User: The target is an NADPH-dependent FMN reductase-like domain-containing protein, with this sequence: MKKIIAFGASSSKNSINKQLAIYAAGKFDNASVEVLDLNDYEMPIFSTDKETESGIPQLAQDFYTKLGTADLLVISFAEHNGAYSTAFKNIFDWTSRIHAKTFQEKQTLIMATSPGPRGGSSVLETAKNRFPFQGAVVKGSFSLPSFNENFDEKEGITNEDLNNELLQIIESITL

The starting design is a 73-residue minibinder: SPDDPDELPQETMWEFFGILDMPEEYAITGDEALREETRREAEALIAKLKAEYPGSKEGQPVRAFLAKWLAAN

Computed backbone of the complex, before any changes:
């Protein structure tokens, strides 16, 4: 049985990106899903002097190890001011000090959603451009615009065209 | 591994990641000296990659990305 590690790249308690990541991960057949929550990985804001003085936080090492257990990573990015959330940027900065190939050559599905019509498209494009340099084998990307209108907690993606788009991407990924 | 022509040293990749972060910092601070220094670092990294890793599978995409980045920043 293949293993999926899924998370929302956000520290929000009721993260819409966590919800989307869980939904997408659950659409894969013959896979177990482990969901991570970045609120379990809070650590000091990265700086090289902190690394020198105190070393890499254990939580960053735990996160790196967890990523390494996956056959597929499913990540949905919150967009804060056009960029990654602070929580994700920080854990990435720390984890990249362990290995620049942070995502350990894992197959990766990247996504983003927001309440607005752009659906996190700017942060998703950033991830699409950077992740291949960071050890991710990006197998697909998906933006869900207008989360509150297009996603229901019980039904998932309620817009048929958007849902079919995601399902086609998922079907194209061989675990 | 520095012995693998297809991969770049980790320190080189960390330098690359730092260059990519500069546009957000410049947008917040307006620090023109930081922008110019980072542009010089990008140019120096391209030159280093051409000299030391000319055929590297990882180095070629990094050089191409930096060239495009310099045109936009």
């Amino acid at each position: 049985m293949k293993k999926i590690i899924a998370f929302g790249a956000s520290s929000s308690k009721n993260s819409i990106n966590k919800q989307l990541a869980i939904y997408a991960a659950g659409k894969f057949d013959n896979a177990s899903v482990e969901v991570l929550d970045l609120n379990d990985y809070e650590m000091p804001i990265f700086s090289t002097d902190k690394e020198t003085e105190s070393g890499i936080p254990q939580l960053a090492q735990d996160f790196y190890t967890k990523l390494g257990t996956a056959d597929l990573l499913v990540i949905s990015f919150a967009e804060h001011n056009g960029a990654y959330s602070t929580a994700f940027k920080n854990i990435f900065d720390w984890t990249s000090r362990i290995h620049a190939k942070t995502f350990q050559e894992k197959q990766t599905l990247i996504m983003a959603t927001s309440p607005g019509p752009r659906g996190g498209s700017s942060v998703l494009e950033t991830a699409k451009n950077r992740f291949p340099f960071q050890g991710a084998v990006v197998k697909g990307s998906f933006s869900l615009p207008s989360f509150n209108e297009n996603f229901d907690e019980k039904e998932g993606i309620t817009n048929e065209d958007l849902n079919n788009e995601l399902l086609q991407i998922i079907e194209s990924i061989t675990l | 591994s520095p012995d693998d022509p297809d991969e770049l040293p980790q320190e080189t990749m960390w330098e690359f990641f730092g260059i990519l972060d500069m546009p957000e910092e410049y947008a917040i601070t307006g620090d023109e000296a930081l922008r110019e220094e980072t542009r010089r670092e990008a140019e120096a990294l391209i030159a280093k990659l051409k000299a030391e890793y000319p055929g590297s599978k990882e180095g070629q995409p990094v050089r191409a990305f930096l060239a495009k980045w310099l045109a936009a920043n």

Where do they meet?

Advisor: The structures are models, so every effect on binding is a prediction, not a measurement. The binder's first helix lies across a mostly helical site, reaching the target's His99 and Ala100 loop, Ser96, Arg97, Phe133 and Gln134, and the positively charged Lys89 and Arg130. Its third helix also rests on the target's Phe133. Each candidate carries swaps in the binder and is compared with the parent, the best design so far.

User: Do Asp21Tyr and Val62Leu together disrupt association with the target?

Advisor: Yes, severely, in the prediction, and no reliable pose emerges. In the parent, Asp21 forms salt bridges with the target's Lys89 and Arg130, while Val62 leans on its Phe133. Tyrosine removes the charge and leucine adds bulk, so either could be responsible.

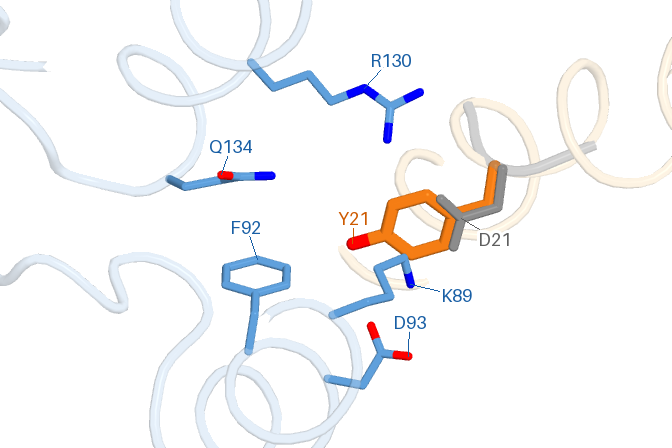
Asp21Tyr overlaid on the parent's pose near Lys89, Asp93 and Arg130, with the old side chain gray, the new one orange and target residues blue. Only one of the repeated predictions is pictured each time, with dashes for its possible hydrogen bonds; a bond that most other predictions lack is treated as absent in the text.

User: Identify the impact of Asp21Glu with Val62Ala.

Advisor: Predicted binding strength falls sharply, again without a dependable pose. Glutamate keeps the charge but may overreach the salt bridges, and alanine offers the target's Phe133 less surface.

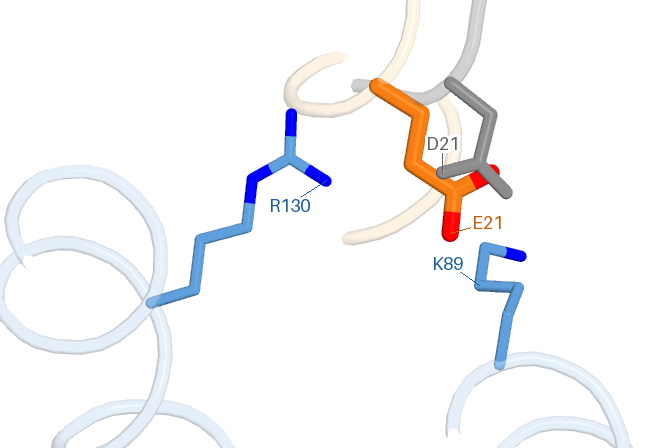
Asp21Glu beside the target's Lys89 and Arg130.

User: With Gln10Thr and Glu24Tyr, does the binder hold on any differently?

Advisor: Yes, it is predicted to hold far less well, and its placement becomes uncertain. The parent's Gln10 hydrogen-bonds to the target's His99 and Ala100 backbone, which threonine may be too short to reach. Glu24, which only grazes the target's Ala83, also changes, so the blame is unclear.

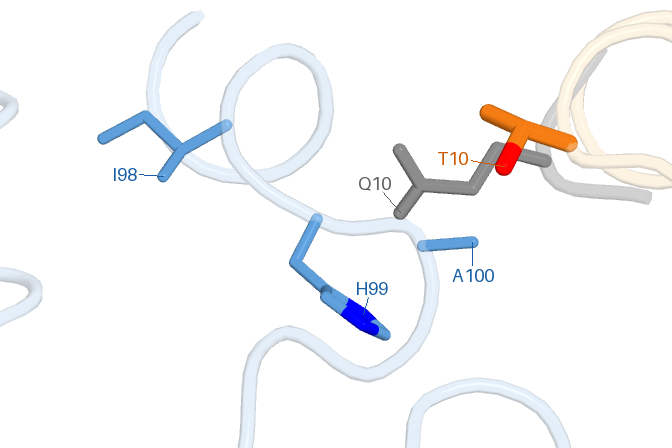
Gln10Thr beside the target's Ile98, His99 and Ala100.

User: Could Gln10Ala with Thr38Val boost affinity?

Advisor: No, predicted affinity drops steeply, with no trustworthy pose. Alanine cannot make Gln10's side-chain hydrogen bonds. That seems the likelier cause, since Thr38, on the second helix, has no lasting target contact, but neither swap is isolated.

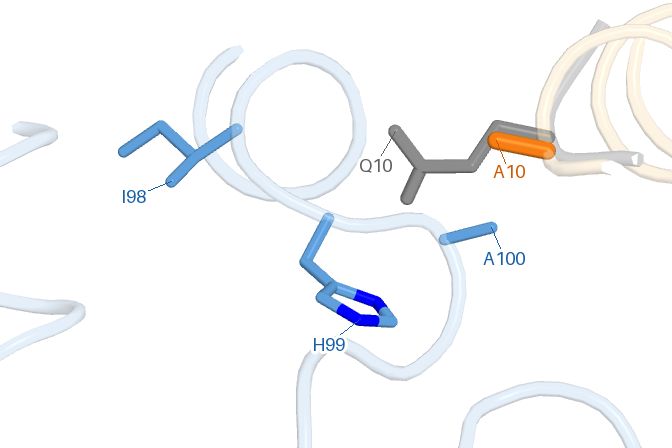
Gln10Ala overlaid on the parent's pose near the target's Ile98, His99 and Ala100.

User: Any binding benefit from Phe16Tyr plus Val62Ala?

Advisor: None. The pair is a large predicted liability and leaves the pose unresolved. Both original side chains press on the target's Phe133 from different helices, and adding a hydroxyl to one while trimming the other may spoil that greasy cluster.

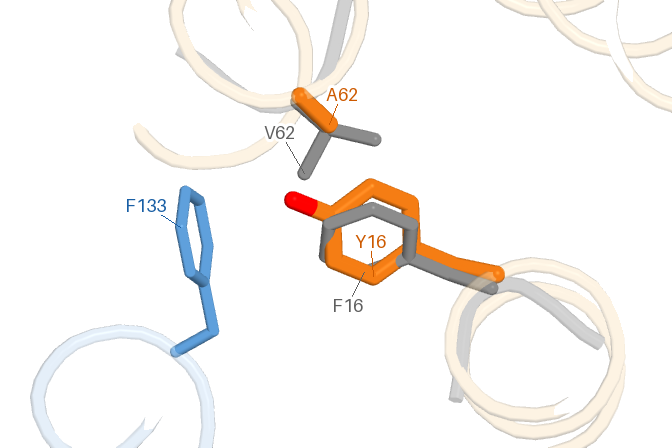
Phe16Tyr and Val62Ala overlaid on the parent's pose around the target's Phe133.

User: Does Phe17Ala disrupt association?

Advisor: Yes, predicted association suffers greatly, and the binder has no convincing placement. Phe17, on the first helix, lies against the target's Ala100 and Gln134. A methyl group cannot fill that space, which suggests the ring is an anchor.

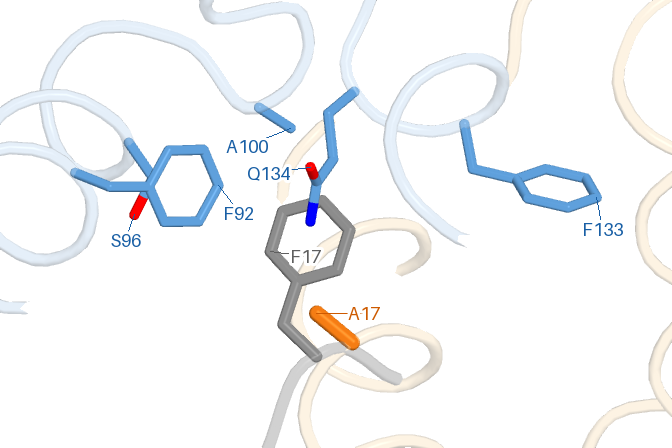
Phe17Ala among the target's Phe92, Ser96, Ala100, Phe133 and Gln134.

User: What do Asp4Asn and Pro61Ala do to binding strength?

Advisor: Predicted strength increases, and this candidate becomes the parent. Position 4, in a loop, stays clear of the target. Ala61 touches the target's Phe133 as proline did, and the binder's Met13 now reaches that ring too. Replacing proline may let the third helix settle better, though the credit cannot be divided.

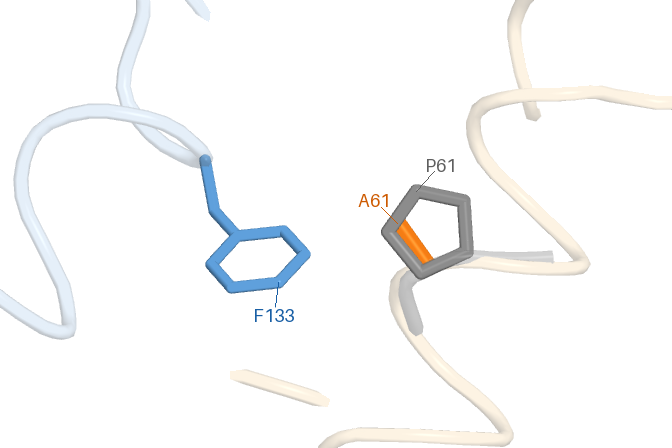
Pro61Ala beside the target's Phe133.

User: If we swap in Gln10Asn and Glu43Arg, does the hold change?

Advisor: Yes, the modelled hold improves, and both swaps carry forward. Asn10 keeps the hydrogen bonds to the target's His99 and Ala100 backbone and still rests on Ala100, though no longer on His99. The shorter amide seems sufficient. Position 43, on the second helix, makes no regular target contact either way, and the contacts don't reveal which swap helps.

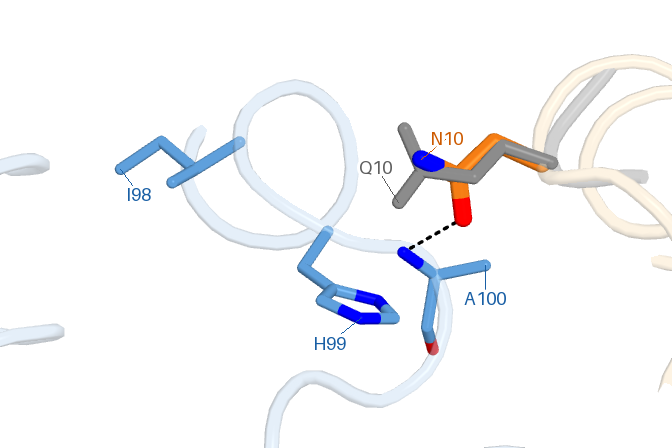
Gln10Asn beside the target's Ile98, His99 and Ala100.

User: Could Phe16Met raise affinity?

Advisor: No, predicted affinity stays about level, so the parent keeps Phe16. Methionine covers the target's Phe133 too, suggesting that a nonpolar side chain can serve here without being aromatic.

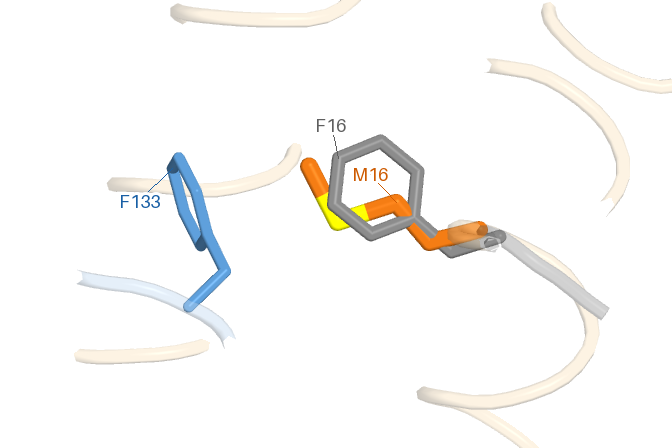
Phe16Met beside the target's Phe133.

User: Any benefit from Ala61Val?

Advisor: No, it carries a heavy predicted cost, with no reliable pose. Ala61 sits against the target's Phe133, where branched valine may crowd the fit. Valine also suits helices less well.

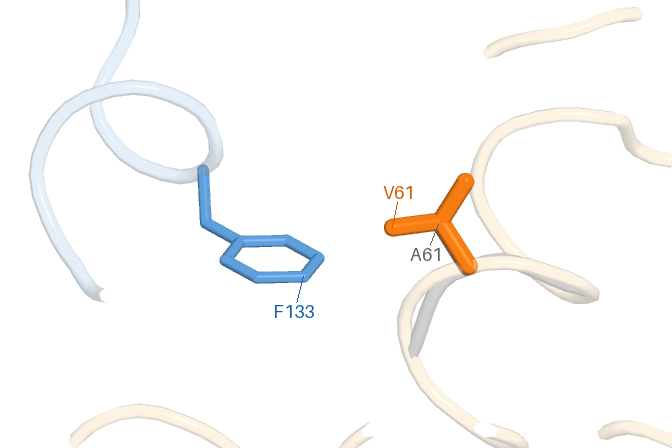
Ala61Val overlaid on the parent's pose beside the target's Phe133.

User: Does Ala61Trp disrupt association?

Advisor: Yes, drastically in the model, which finds no dependable placement. Alanine and proline both fit beside the target's Phe133, so tryptophan's double ring probably needs more room than exists.

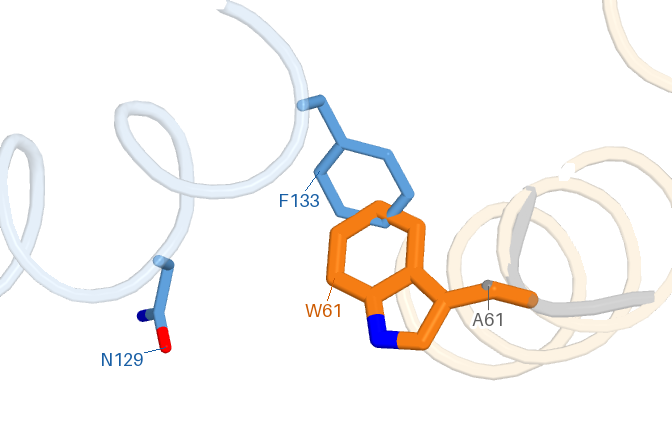
Ala61Trp overlaid on the parent's pose near the target's Asn129 and Phe133.

User: Identify the impact of Phe16Tyr alone.

Advisor: Computed binding strength plunges, and the pose becomes uncertain, even with Val62 intact. Since phenylalanine and methionine both work against the target's Phe133, the added hydroxyl may be too polar or reach too far.

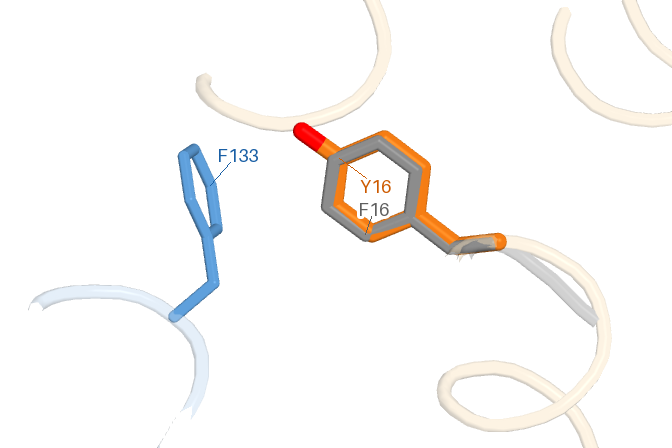
Phe16Tyr beside the target's Phe133.

User: Does the binder hold on differently with Pro23Ile?

Advisor: Yes, it is predicted to hold far better, making this the new parent. Neither residue at position 23 makes steady target contact, but the interface shifts. The binder's Glu24 gains a salt bridge to the target's Arg130 and lies against Thr126, while Phe17 reaches Ser96. The hydrogen bonds from Asn10 to His99 and from Leu20's backbone to Arg130 disappear, and Ala61 eases off Phe133.

Proline lacks the backbone hydrogen that helices use for bonding, so replacing it plausibly regularizes the first helix and repositions Glu24.

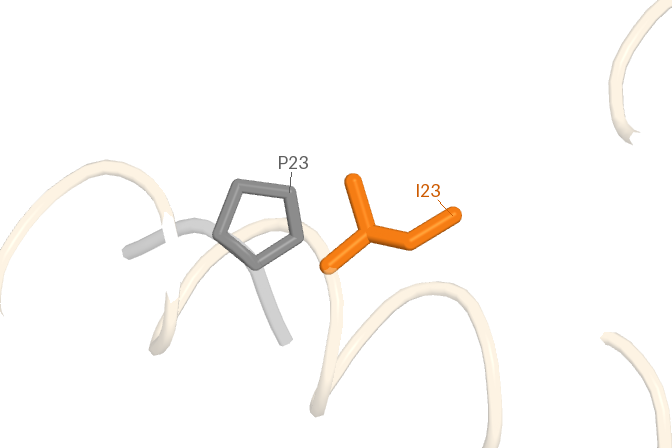
Pro23Ile with the old binder overlaid on the new pose, and no target residue near enough to be drawn.

User: Could Leu20Trp with Glu24Asp boost affinity?

Advisor: No, predicted affinity declines. Leu20 rests on the target's Arg130, whereas Trp20 also spreads over Asn129 and Phe133 and regains the backbone hydrogen bond. However, the binder's Phe65 leaves Phe133, and Phe17 trades Ser96 for Phe92. The shorter Asp24 keeps the Arg130 salt bridge but misses Thr126. Tryptophan may displace its neighbors, though either swap could explain the decline.

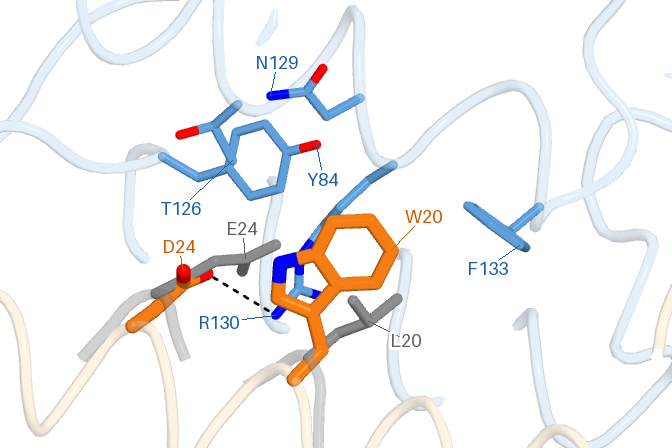
Leu20Trp and Glu24Asp near the target's Thr126, Asn129, Arg130 and Phe133.

User: Any benefit from Glu7Gln plus Leu20His?

Advisor: None, and the predicted penalty is large. In the binder's opening loop, Gln7 removes a like-charge pairing with the target's Glu105. His20 keeps leucine's contact with the target's Arg130 and adds a hydrogen bond, and Phe17 now touches that arginine too, but Glu24 loses its salt bridge to it. That loss may outweigh the gains, though neither swap is isolated.

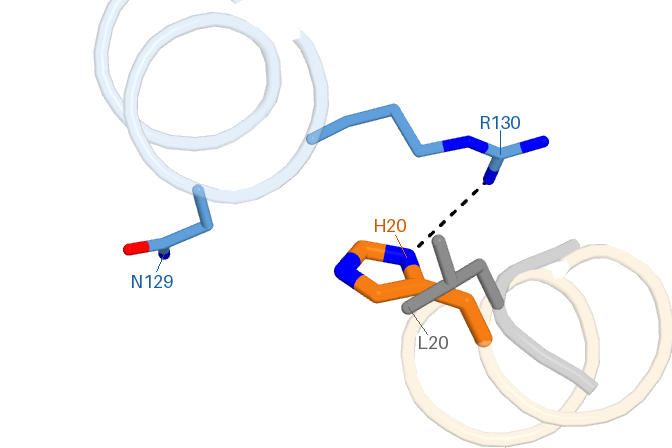
Leu20His beside the target's Asn129 and Arg130.

User: Do Leu20Tyr and Ala61Val disrupt association?

Advisor: Yes, predicted association is much weaker. Tyr20 extends from the target's Arg130 onto Phe133, which Val61, like alanine, only brushes. Along the binder's first helix, Asn10 stops resting on Ala100, Met13 leaves Phe133, and Phe17 shifts from Ser96 to Arg130. Valine fares badly by itself in an earlier parent, so tyrosine's share is uncertain.

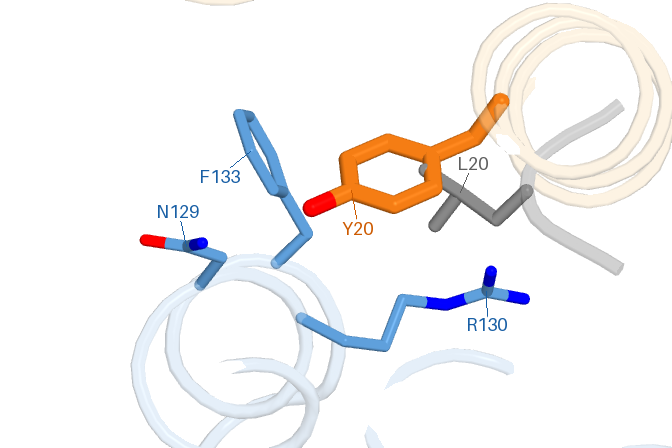
Leu20Tyr beside the target's Asn129, Arg130 and Phe133.

User: Identify the impact of Met13Arg with Glu24Asp.

Advisor: Predicted binding strength decreases. Met13 spans the target's Ala100 and Phe133. Arginine keeps Ala100 but leaves Phe133 and sets its positive charge beside the target's Lys101, which probably repels it. Asp24 again keeps its salt bridge and misses Thr126, while the binder's Asp21 loses its bridge to Arg130. Both swaps may contribute.

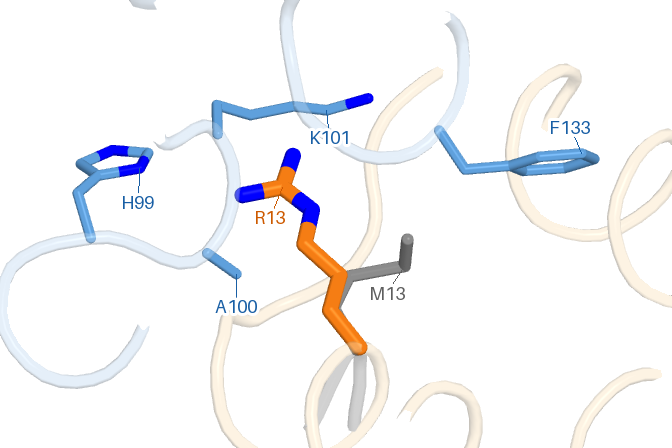
Met13Arg near the target's His99, Ala100, Lys101 and Phe133.

User: Which design comes out best overall?

Advisor: The one carrying Asp4Asn, Gln10Asn, Pro23Ile, Glu43Arg and Pro61Ala. It has a confidently modelled interface and is predicted to bind far better than the start: SPDNPDELPNETMWEFFGILDMIEEYAITGDEALREETRREARALIAKLKAEYPGSKEGQAVRAFLAKWLAAN

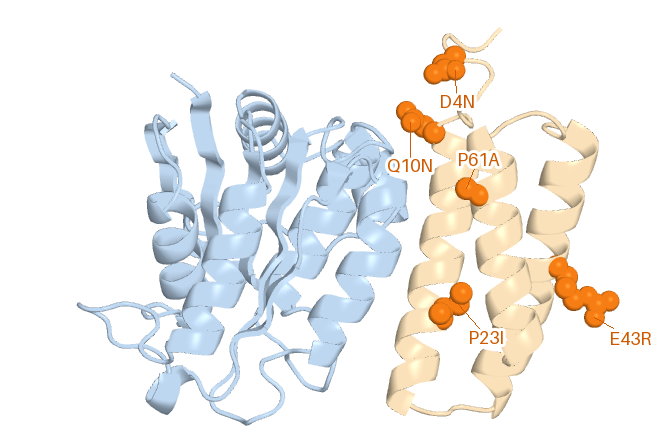
The final complex, with the target pale blue, the binder pale orange and side chains that differ from the start as orange spheres.

User: So what does this target want from a binder?

Advisor: The predictions favor a snug nonpolar cluster around the target's Phe133, supplied by the binder's Met13, Phe16, Val62 and Phe65. Position 16 accepts methionine, and position 61 does best small. Phe17 appears to be an anchor against the target's Ser96, Ala100 and Gln134, with Trp14 nearby on Ser96 and Arg97.

They also favor acids facing the target's positive charges: Asp21 toward Lys89 and Arg130, Glu24 toward Arg130, and Glu58 toward Lys101. Leucine suits position 20 against Arg130, an amide at 10 reaches the Ala100 backbone, and isoleucine beats proline at 23, probably through helix shape.

The predictions argue against alanine at 17, tyrosine at 16, and valine or tryptophan at 61. With less certainty, because these swaps come in pairs, they also disfavor rings at 20, arginine at 13, a shorter acid at 24, and changes to Asp21 or Val62.